# Case Study: A Two-Helix Face on a DUF1934 Domain

## The target surface

A tyrosine on a β-strand gives this site its character: a broad aromatic ring with a polar hydroxyl, sharing the surface with several leucines. It belongs to a DUF1934 domain-containing protein from *Limosilactobacillus equigenerosi*.

Target sequence: MVETRAVRVKLATKLHVGDEHDQYSFEEPGQLAQLQNGRWYLRYTEHQNGVASPVQFRFDDEQIVLTRGKNPQTTLIFDAHQPATVQYPTAYGKLNLEVKTTTYAPLIDWTHAIGKVNLAYELHHQGHRLGKYQLTLQFQA

The tyrosine is Tyr88, and its leucine neighbours include Leu95 and Leu97. Elsewhere the site offers acidic residues (Asp19, Glu20, Asp22), histidines (His125, His128) and a loop carrying Thr90, Ala91 and Tyr92. A binder therefore meets greasy, charged and aromatic patches side by side.

The binder is a 91-residue minibinder.

Starting binder sequence: MRRIRRFIKNAEKVFEEELREKGLEDYRVFIEYDEDDDGNFTVHIYLKRDDGDPEEVASFTLDSPPGDSPAQEIKFQILAAFDSILEEYFE

Predicted complex (target, then binder):
């Protein structure tokens, strides 16, 4: 049985990649659902420069998994305790990236469908840091 | 534009340093890019030895940035191309 609730989703990300600083934010309607596996999922569509990209957050006990897009789909895994390896799709195959989560702070009330998730993380490739990121996700029914 | 040009110059130096660490110090790396009228962004990567002609060893086109940012996407695509070039040409 799937329970689905409509929520408003706000996502903000700040990033430092090389010498560059960038930030972006979205506010979209979304759906919060608990599936038969007992896991919670937040799903919405991001609109950027006329492009619609599906987005999903999966909430595990000690991990949050973010997927974006459709052909190709990108995945980031935020693990509370240790780095996680992800494969980023490119024209030359998949780039192996390490996601090192430095702040893991979900504050969620599933009963009332309200949450604020603060994640700080770094992306590494072959032992070198590529960038630093701070992600804030908010949702409420 | 200036951010992309600066990144490209840094990426050339990073890849040249990686080649140097593998004992391939006589190679130079050139990365060129084009933006067409539709906003598609094409990157070309060349290797050149001394005074020889450049050889294009990789290219890719981005028509819109997925994910976090255009600059990040370009950087990740270039890094993946470097890995592929190392495997194909120097393994």

Every structure here is a computer model, and every outcome is a prediction drawn from such models, not a laboratory measurement. Each step is compared with the baseline, the best-ranked design so far. The starting design has no reliably placed interface, so early steps can be discussed only through general chemistry.

## The middle of helix 2

Step 1 combines p.Phe76Met and p.Asp83Gln, both in binder helix 2. The pair underperforms the baseline in silico, and the start is retained. Neither design has a trustworthy pose, so no contact explains the drop. Methionine keeps position 76 nonpolar but removes its aromatic ring, which may matter; the effect of losing the charge at position 83 cannot be separated.

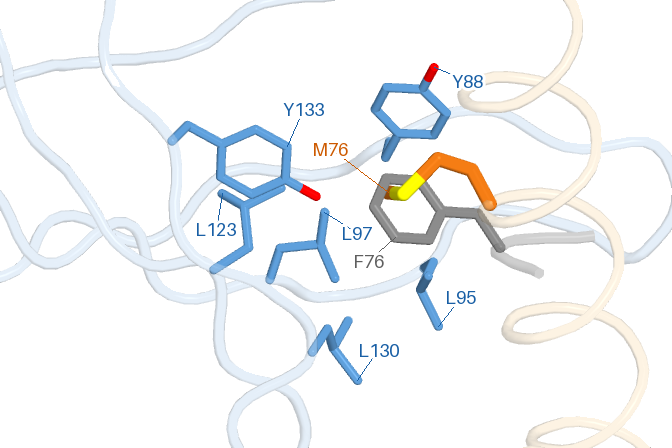
Close-up of p.Phe76Met, with the old side chain gray, the new one orange, and target residues Tyr88, Leu95, Leu97, Leu123, Leu130 and Tyr133 blue. The close-ups each come from a single predicted structure, whose polar contacts are dashed; some don't hold up in repeat predictions, and the text doesn't count them.

Step 2 introduces p.Phe76Ile with p.Leu79Phe, moving the aromatic ring from one helix 2 position to another. The double mutant ranks lower, and the baseline stands. Again the models place neither interface reliably. The result suggests that an aromatic ring at 79 does not make up for losing the one at 76, though the two changes are not tested apart.

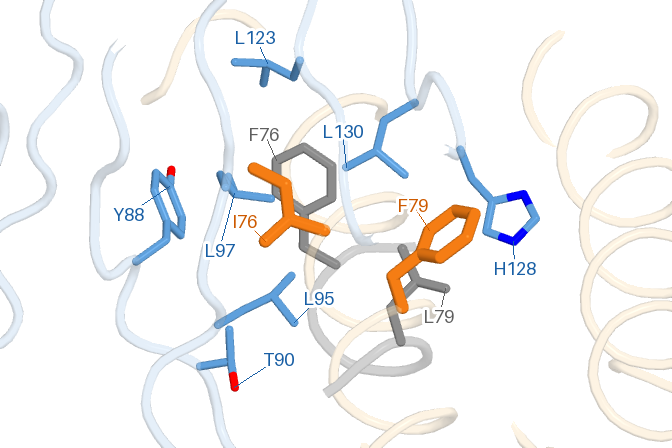
Close-up of p.Phe76Ile and p.Leu79Phe near target residues Tyr88, Thr90, Leu95, Leu97, Leu123, His128 and Leu130.

Step 3 brings together p.Gly67Asp in a loop and p.Phe76Leu and p.Gln77Glu in helix 2. This combination is expected to be a weaker binder, so none of its mutations is kept. With no dependable pose before or after, the blame cannot be divided among a new loop charge, a lost ring and a new helix charge.

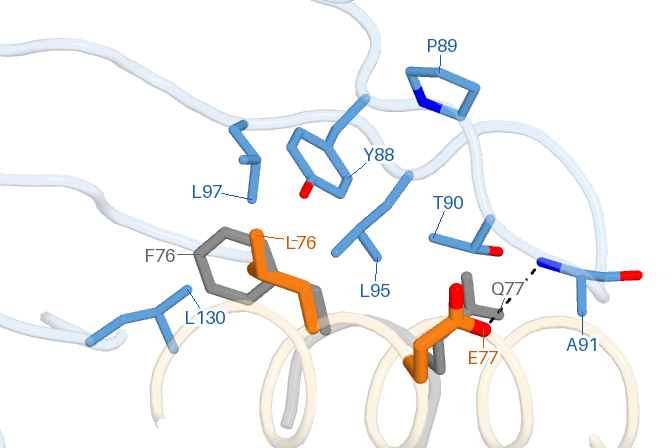
Close-up of p.Phe76Leu and p.Gln77Glu near target residues Tyr88, Pro89, Thr90, Ala91, Leu95, Leu97 and Leu130.

Step 4 makes a single change, p.Phe76Glu. It is expected to reduce affinity, and the baseline is unchanged. Because nothing else differs, the predicted loss belongs to this position. The models show no firm contacts, but a negative charge is probably a poor substitute for a large nonpolar ring near leucines.

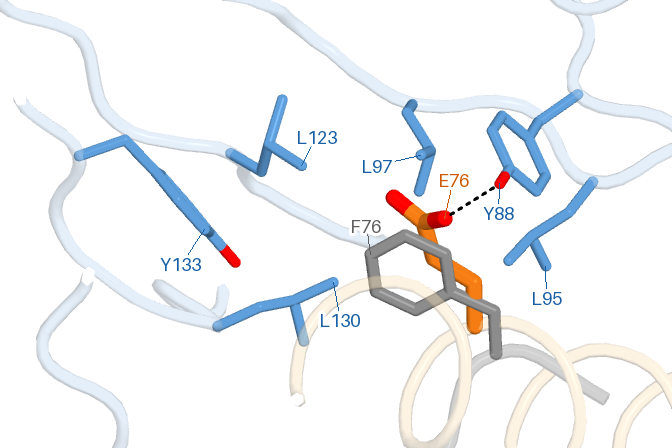
Close-up of p.Phe76Glu near target residues Tyr88, Leu95, Leu97, Leu123, Leu130 and Tyr133.

Step 5 also stands alone: p.Phe76Ala. It too ranks lower than the baseline, which carries on with phenylalanine. Alanine is nonpolar but much smaller, so lost bulk is a plausible cause, although the uncertain poses cannot confirm it.

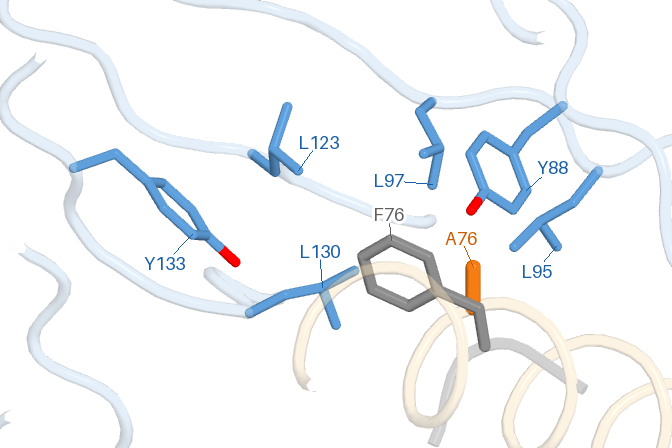
Close-up of p.Phe76Ala near target residues Tyr88, Leu95, Leu97, Leu123, Leu130 and Tyr133.

## The loop and its neighbours on helix 2

Step 6 joins p.Asp68Ile in the loop to p.Gln72Glu and p.Gln77Glu in helix 2. The trio outperforms the baseline in silico, and all three mutations are carried forward. Contacts can now be described: Ile68 packs against target Phe26, Glu72 hydrogen-bonds to and packs on Tyr133, and Glu77 packs on Thr90 and hydrogen-bonds to the backbone of Ala91. Replacing a charged aspartate with a nonpolar side chain beside Phe26 probably helps, but the three contributions are not isolated.

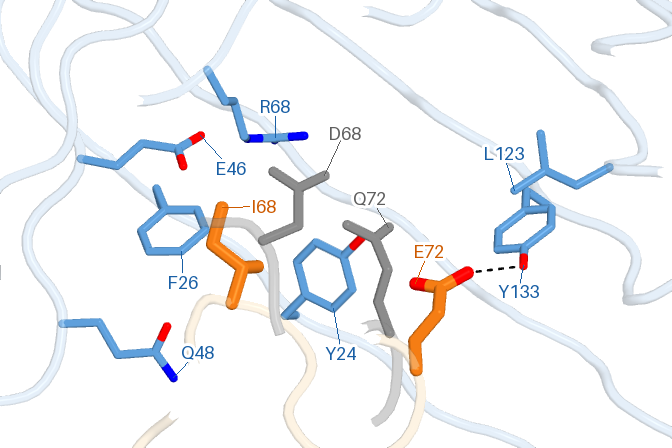
Close-up of p.Asp68Ile and p.Gln72Glu, with the old binder laid onto the new pose, near target residues Tyr24, Phe26, Glu46, Gln48, Arg68, Leu123 and Tyr133.

Step 7 tests p.Glu21Asp in helix 1 together with p.Gly67Asp and p.Phe76Leu. It underperforms in silico by a large margin, leaving the baseline in place. There, Glu21 hydrogen-bonds to His128, Gly67 makes only slight contact with Gln48, and Phe76 packs on Tyr88, Leu95 and Leu97. The mutant has no reliable pose. Losing the ring at 76 may contribute, but the other two changes are confounded with it.

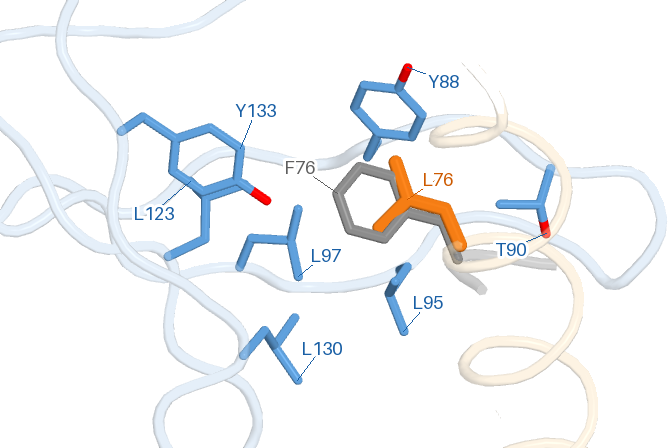
Close-up of p.Phe76Leu near target residues Tyr88, Thr90, Leu95, Leu97, Leu123, Leu130 and Tyr133.

Step 8 consists of p.Glu21Leu, p.Lys75Glu and p.Asp83Gly. Together they are expected to reduce affinity, and the baseline remains. Leu21 loses the hydrogen bond to His128, and Gly83 loses those to His125 and Gln126. Lys75 had packed on Leu130 and bonded to its backbone; Glu75 keeps only a light touch. The unchanged Glu73 gains packing on Tyr88, which evidently does not compensate. The shared loss of polar contacts is a likely reason.

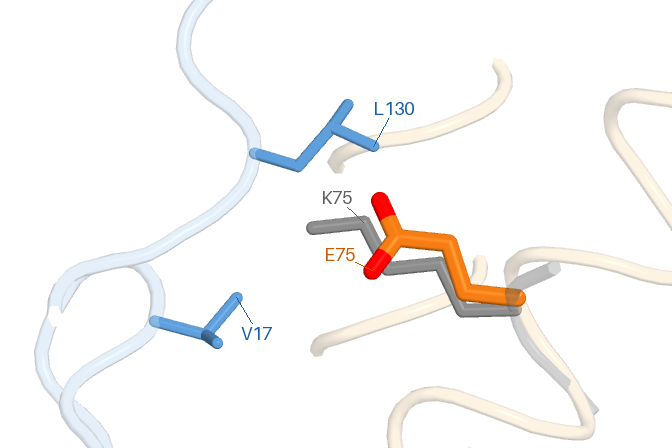
Close-up of p.Lys75Glu near target residues Val17 and Leu130.

## Helix 1 against the acidic edge

Step 9 pairs p.Arg6Tyr in helix 1 with p.Glu73His in helix 2. The pair ranks far higher than the baseline, and both mutations are carried forward. Arg6 had formed a salt bridge with Glu20. Tyr6 gives that up but packs on Val17, Gly18 and Glu20 and hydrogen-bonds to the backbone of Val17 and Asp19. Glu73 had scarcely reached Tyr88, whereas His73 both packs on it and hydrogen-bonds to it. Two aromatic side chains that can also make polar contacts seem well matched to these surfaces, though their separate shares are unknown.

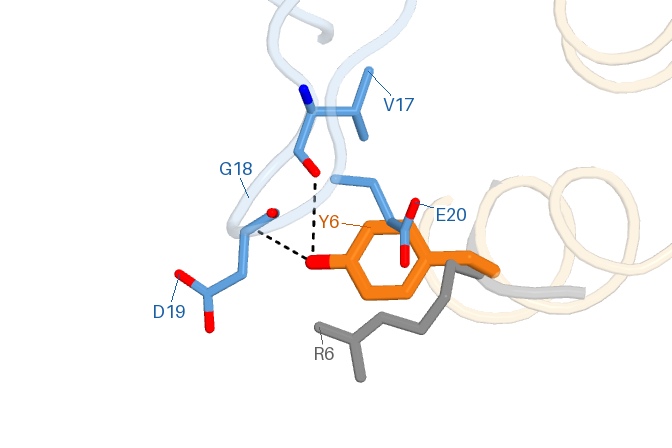
Close-up of p.Arg6Tyr near target residues Val17, Gly18, Asp19 and Glu20.

Step 10 combines p.Arg3Gln and p.Glu18Asp in helix 1 with p.Ile68Phe in the loop. This triple mutant is expected to be a much weaker binder and is not kept. Arg3 loses its salt bridge with Asp22 and its hydrogen bond to the backbone of His21; Gln3 packs on Glu20 instead. Ile68 leaves Tyr24, Phe26, Gln48 and Arg68, while Phe68 packs on Thr74, Leu76 and Tyr88 of the target. The whole pose shifts, and Phe7 loses Leu15 and Val17. The larger ring at 68 may not fit the original pocket, but the mixture prevents a firm assignment.

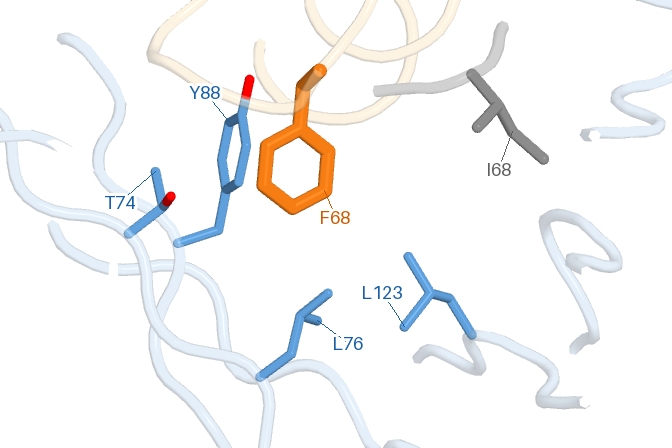
Close-up of p.Ile68Phe, with the old binder laid onto the new pose, near target residues Thr74, Leu76, Tyr88 and Leu123.

Step 11 places p.Glu17Ala in helix 1 alongside p.Ile68Thr and p.Glu72Lys. The set ranks far lower, so the baseline keeps all three original residues. Ala17 only grazes His128, losing glutamate's hydrogen bond. Thr68 and Lys72 make no steady target contact, abandoning the Phe26 region and Tyr133 respectively. New packing by Glu77 on Ala91 and Ser84 on Tyr92 does not offset this. The simplest inference is that too many contacts disappear at once.

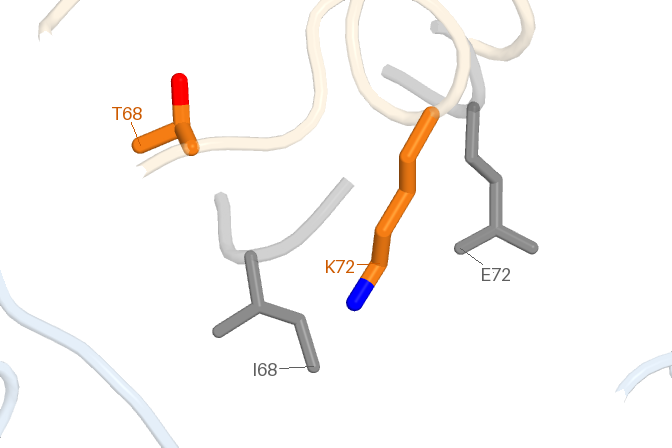
Close-up of p.Ile68Thr and p.Glu72Lys, with the old binder laid onto the new pose and no target residue close enough to be drawn.

Step 12 groups p.Phe7Leu and p.Val14Glu in helix 1 with p.Phe60Tyr in a strand. It underperforms by a wide margin in silico, and the baseline persists. Leu7 loses Phe7's packing on Leu15 and Val17, and Glu14 loses Val14's packing on His128. Tyr60 still packs on Tyr92 and adds Ala91. Lost nonpolar contact along helix 1 is therefore the likelier source of trouble, though position 60 is not cleared.

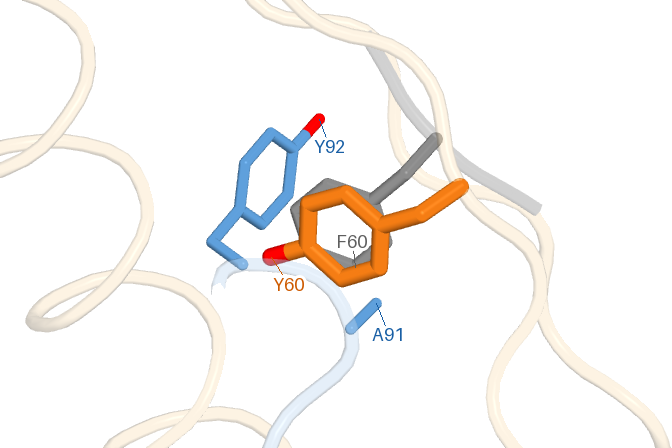
Close-up of p.Phe60Tyr near target residues Ala91 and Tyr92.

## Helix 2 beside the Tyr92 loop

Step 13 is the single mutation p.Ala80Gly. It is expected to enhance affinity, and Gly80 joins the baseline. The local contacts do not explain why: Ala80 had packed on Thr90 and Leu95, while Gly80 merely brushes Thr90, Tyr92 and Leu95, and Asp83 loses its hydrogen bond to Gln126. Elsewhere, Arg3 and Phe7 gain packing on Glu20, and Tyr6 on Asp19. Perhaps the smaller residue permits a closer overall fit.

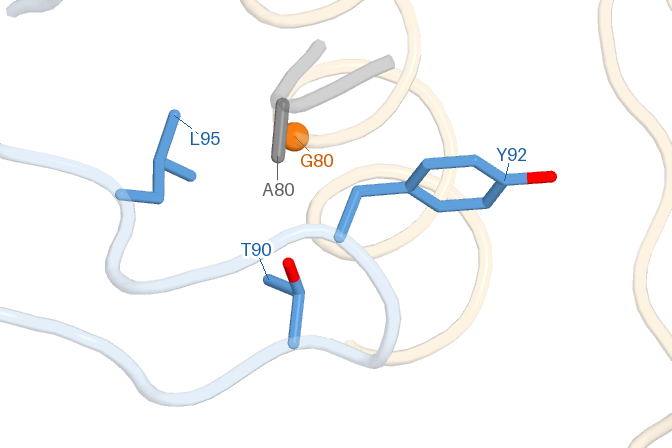
Close-up of p.Ala80Gly near target residues Thr90, Tyr92 and Leu95.

Step 14 swaps two positive residues for nonpolar ones, p.Arg3Met and p.Lys75Met. The double mutant ranks lower, and neither change is retained. Met3 still packs on Asp22, but the salt bridge is gone. Met75 still packs on Leu130 without the hydrogen bond to its backbone. Tyr6 also loses its contacts with Val17 and Asp19. Removing positive charge near an acidic edge is a reasonable explanation, at least in part.

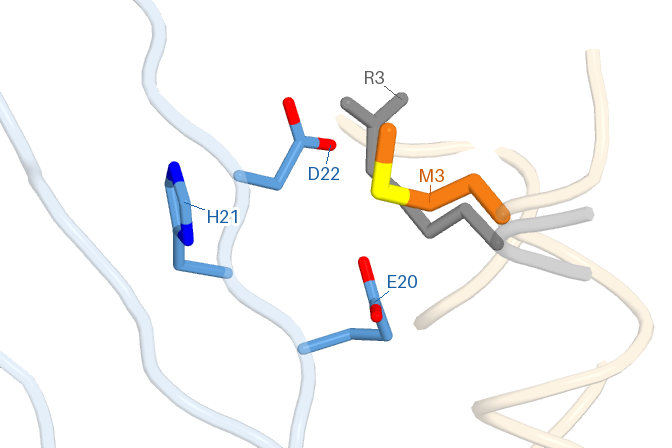
Close-up of p.Arg3Met near target residues Glu20, His21 and Asp22.

Step 15 couples p.Lys75Phe with p.Asp83Gly. It is expected to bind far more weakly, and the baseline is kept. Phe75 packs on Leu130 as lysine did but cannot supply the lost hydrogen bond; Gly83 gives up the one to His125. Asn10 gains a bond to the Leu130 backbone, yet Arg3 and Tyr6 lose contacts. Packing alone does not appear to be enough here, although the two mutations remain entangled.

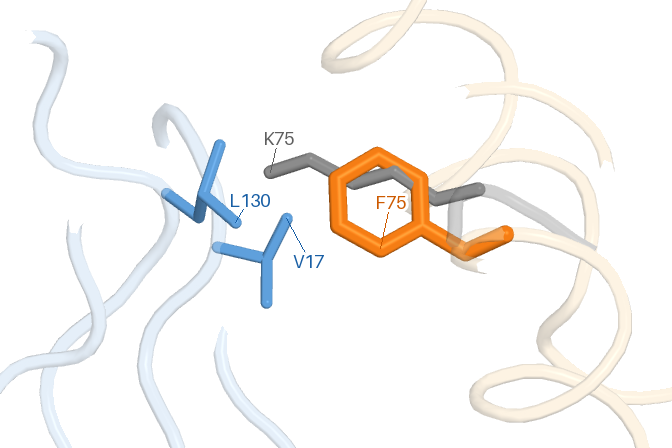
Close-up of p.Lys75Phe near target residues Val17 and Leu130.

## Glutamates, histidine and the loop glycine

Step 16 unites p.Glu17Leu with p.Gly67Asp. The pair underperforms strongly in silico, leaving the baseline as it was. Leu17 still packs on His128 but loses the hydrogen bond. Asp67 gains one to Ser53, while Arg3, Tyr6 and Phe7 lose packing on the acidic edge. Leucine's lack of a polar group probably costs something at His128.

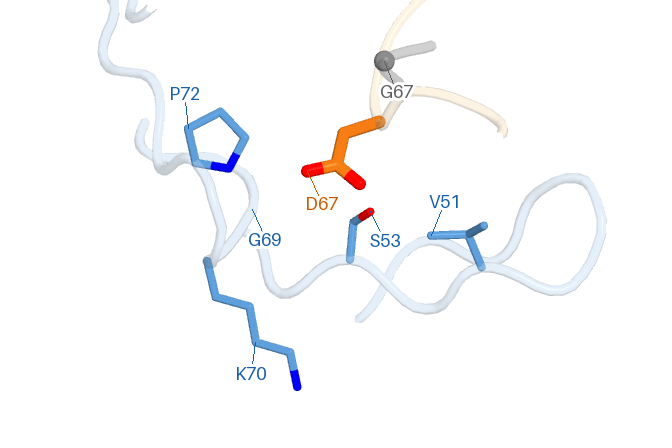
Close-up of p.Gly67Asp near target residues Val51, Ser53, Gly69, Lys70 and Pro72.

Step 17 applies p.Glu72Asn, p.Glu77Leu and p.Ala81Leu to helix 2. The result ranks far lower, and no mutation is carried forward. In the baseline, Glu72 engages Tyr133, Glu77 engages Thr90 and the Ala91 backbone, and Ala81 packs on Tyr92. The mutant has no reliable pose, so the contacts cannot show which change does the damage.

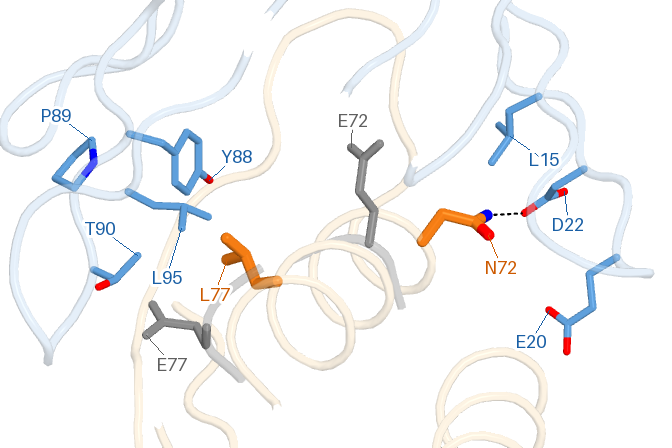
Close-up of p.Glu72Asn and p.Glu77Leu near target residues Leu15, Glu20, Asp22, Tyr88, Pro89, Thr90 and Leu95.

Step 18 assembles p.Glu18His, p.Glu72Trp and p.His73Phe. This version is expected to be a far weaker binder, and the baseline holds. Glu18 had packed on Gln126, Glu72 had bonded to Tyr133, and His73 had both packed on and bonded to Tyr88. The new interface cannot be placed with confidence. Phenylalanine keeps a ring at 73 but cannot make the side-chain hydrogen bond, a possible contributor among three.

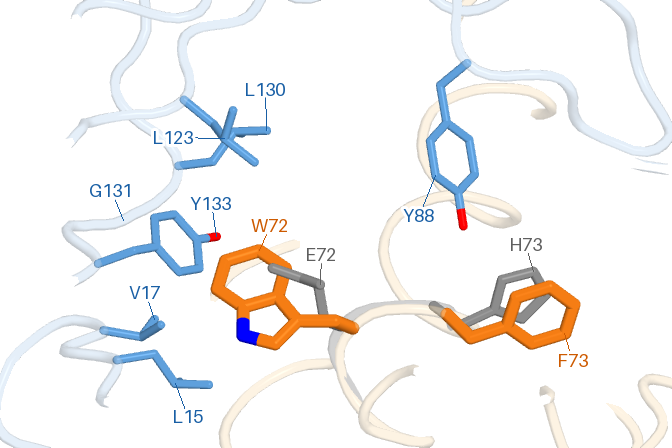
Close-up of p.Glu72Trp and p.His73Phe near target residues Leu15, Val17, Tyr88, Leu123, Leu130, Gly131 and Tyr133.

## The assembled interface

The best-ranked design is the one established at step 13. It carries p.Arg6Tyr, p.Asp68Ile, p.Gln72Glu, p.Glu73His, p.Gln77Glu and p.Ala80Gly, far outranks the start in silico, and has a confidently modelled interface.

Final binder sequence: MRRIRYFIKNAEKVFEEELREKGLEDYRVFIEYDEDDDGNFTVHIYLKRDDGDPEEVASFTLDSPPGISPAEHIKFEILGAFDSILEEYFE

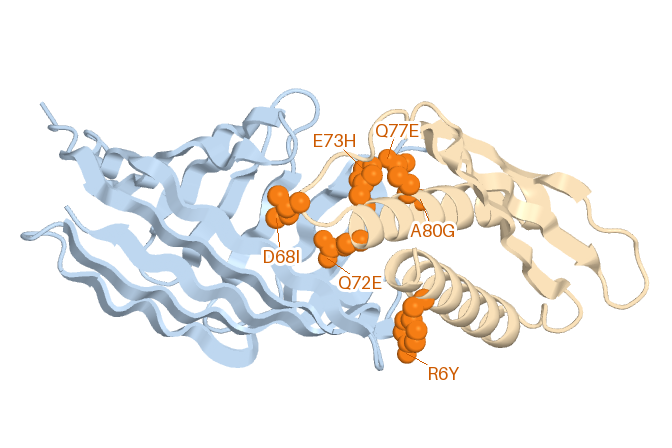
The whole final complex, with the target pale blue, the binder pale orange, and side chains that differ from the start shown as orange spheres.

## What this target wants from a binder

The predictions favor a large aromatic residue at binder position 76, where Phe76 packs on target Tyr88, Leu95, Leu97, Leu123 and Leu130. Every replacement tried ranks lower, and glutamate and alanine do so on their own. Next door, His73 suits Tyr88 by combining a ring with a polar contact, though its benefit arrives together with Tyr6.

Along helix 1, the favored pattern is a positive Arg3 facing Asp22, Tyr6 reaching the Asp19 backbone, and nonpolar Phe7 and Val14 over Leu15, Val17 and His128. Glu17 and Glu21 supply hydrogen bonds to His128. Replacements at these positions, apart from the change to Tyr6, appear only in losing combinations, so their individual weights stay uncertain.

In the loop, an aliphatic residue of isoleucine's size is favored at 68, beside Tyr24 and Phe26; phenylalanine and threonine both fall in poorly ranked groups. On helix 2, Glu72 for Tyr133, Glu77 for the Ala91 backbone and Lys75 for Leu130 form a polar frame around the nonpolar centre. Gly80 is the one gain isolated to a single mutation, even though its contacts do not fully account for it.

What the predictions advise against is removing the ring at 76. More tentatively, they also disfavor trading the polar groups at 17, 72 and 75 for purely nonpolar ones, losing Asp83, or placing aspartate at 67, since these changes are never tested alone.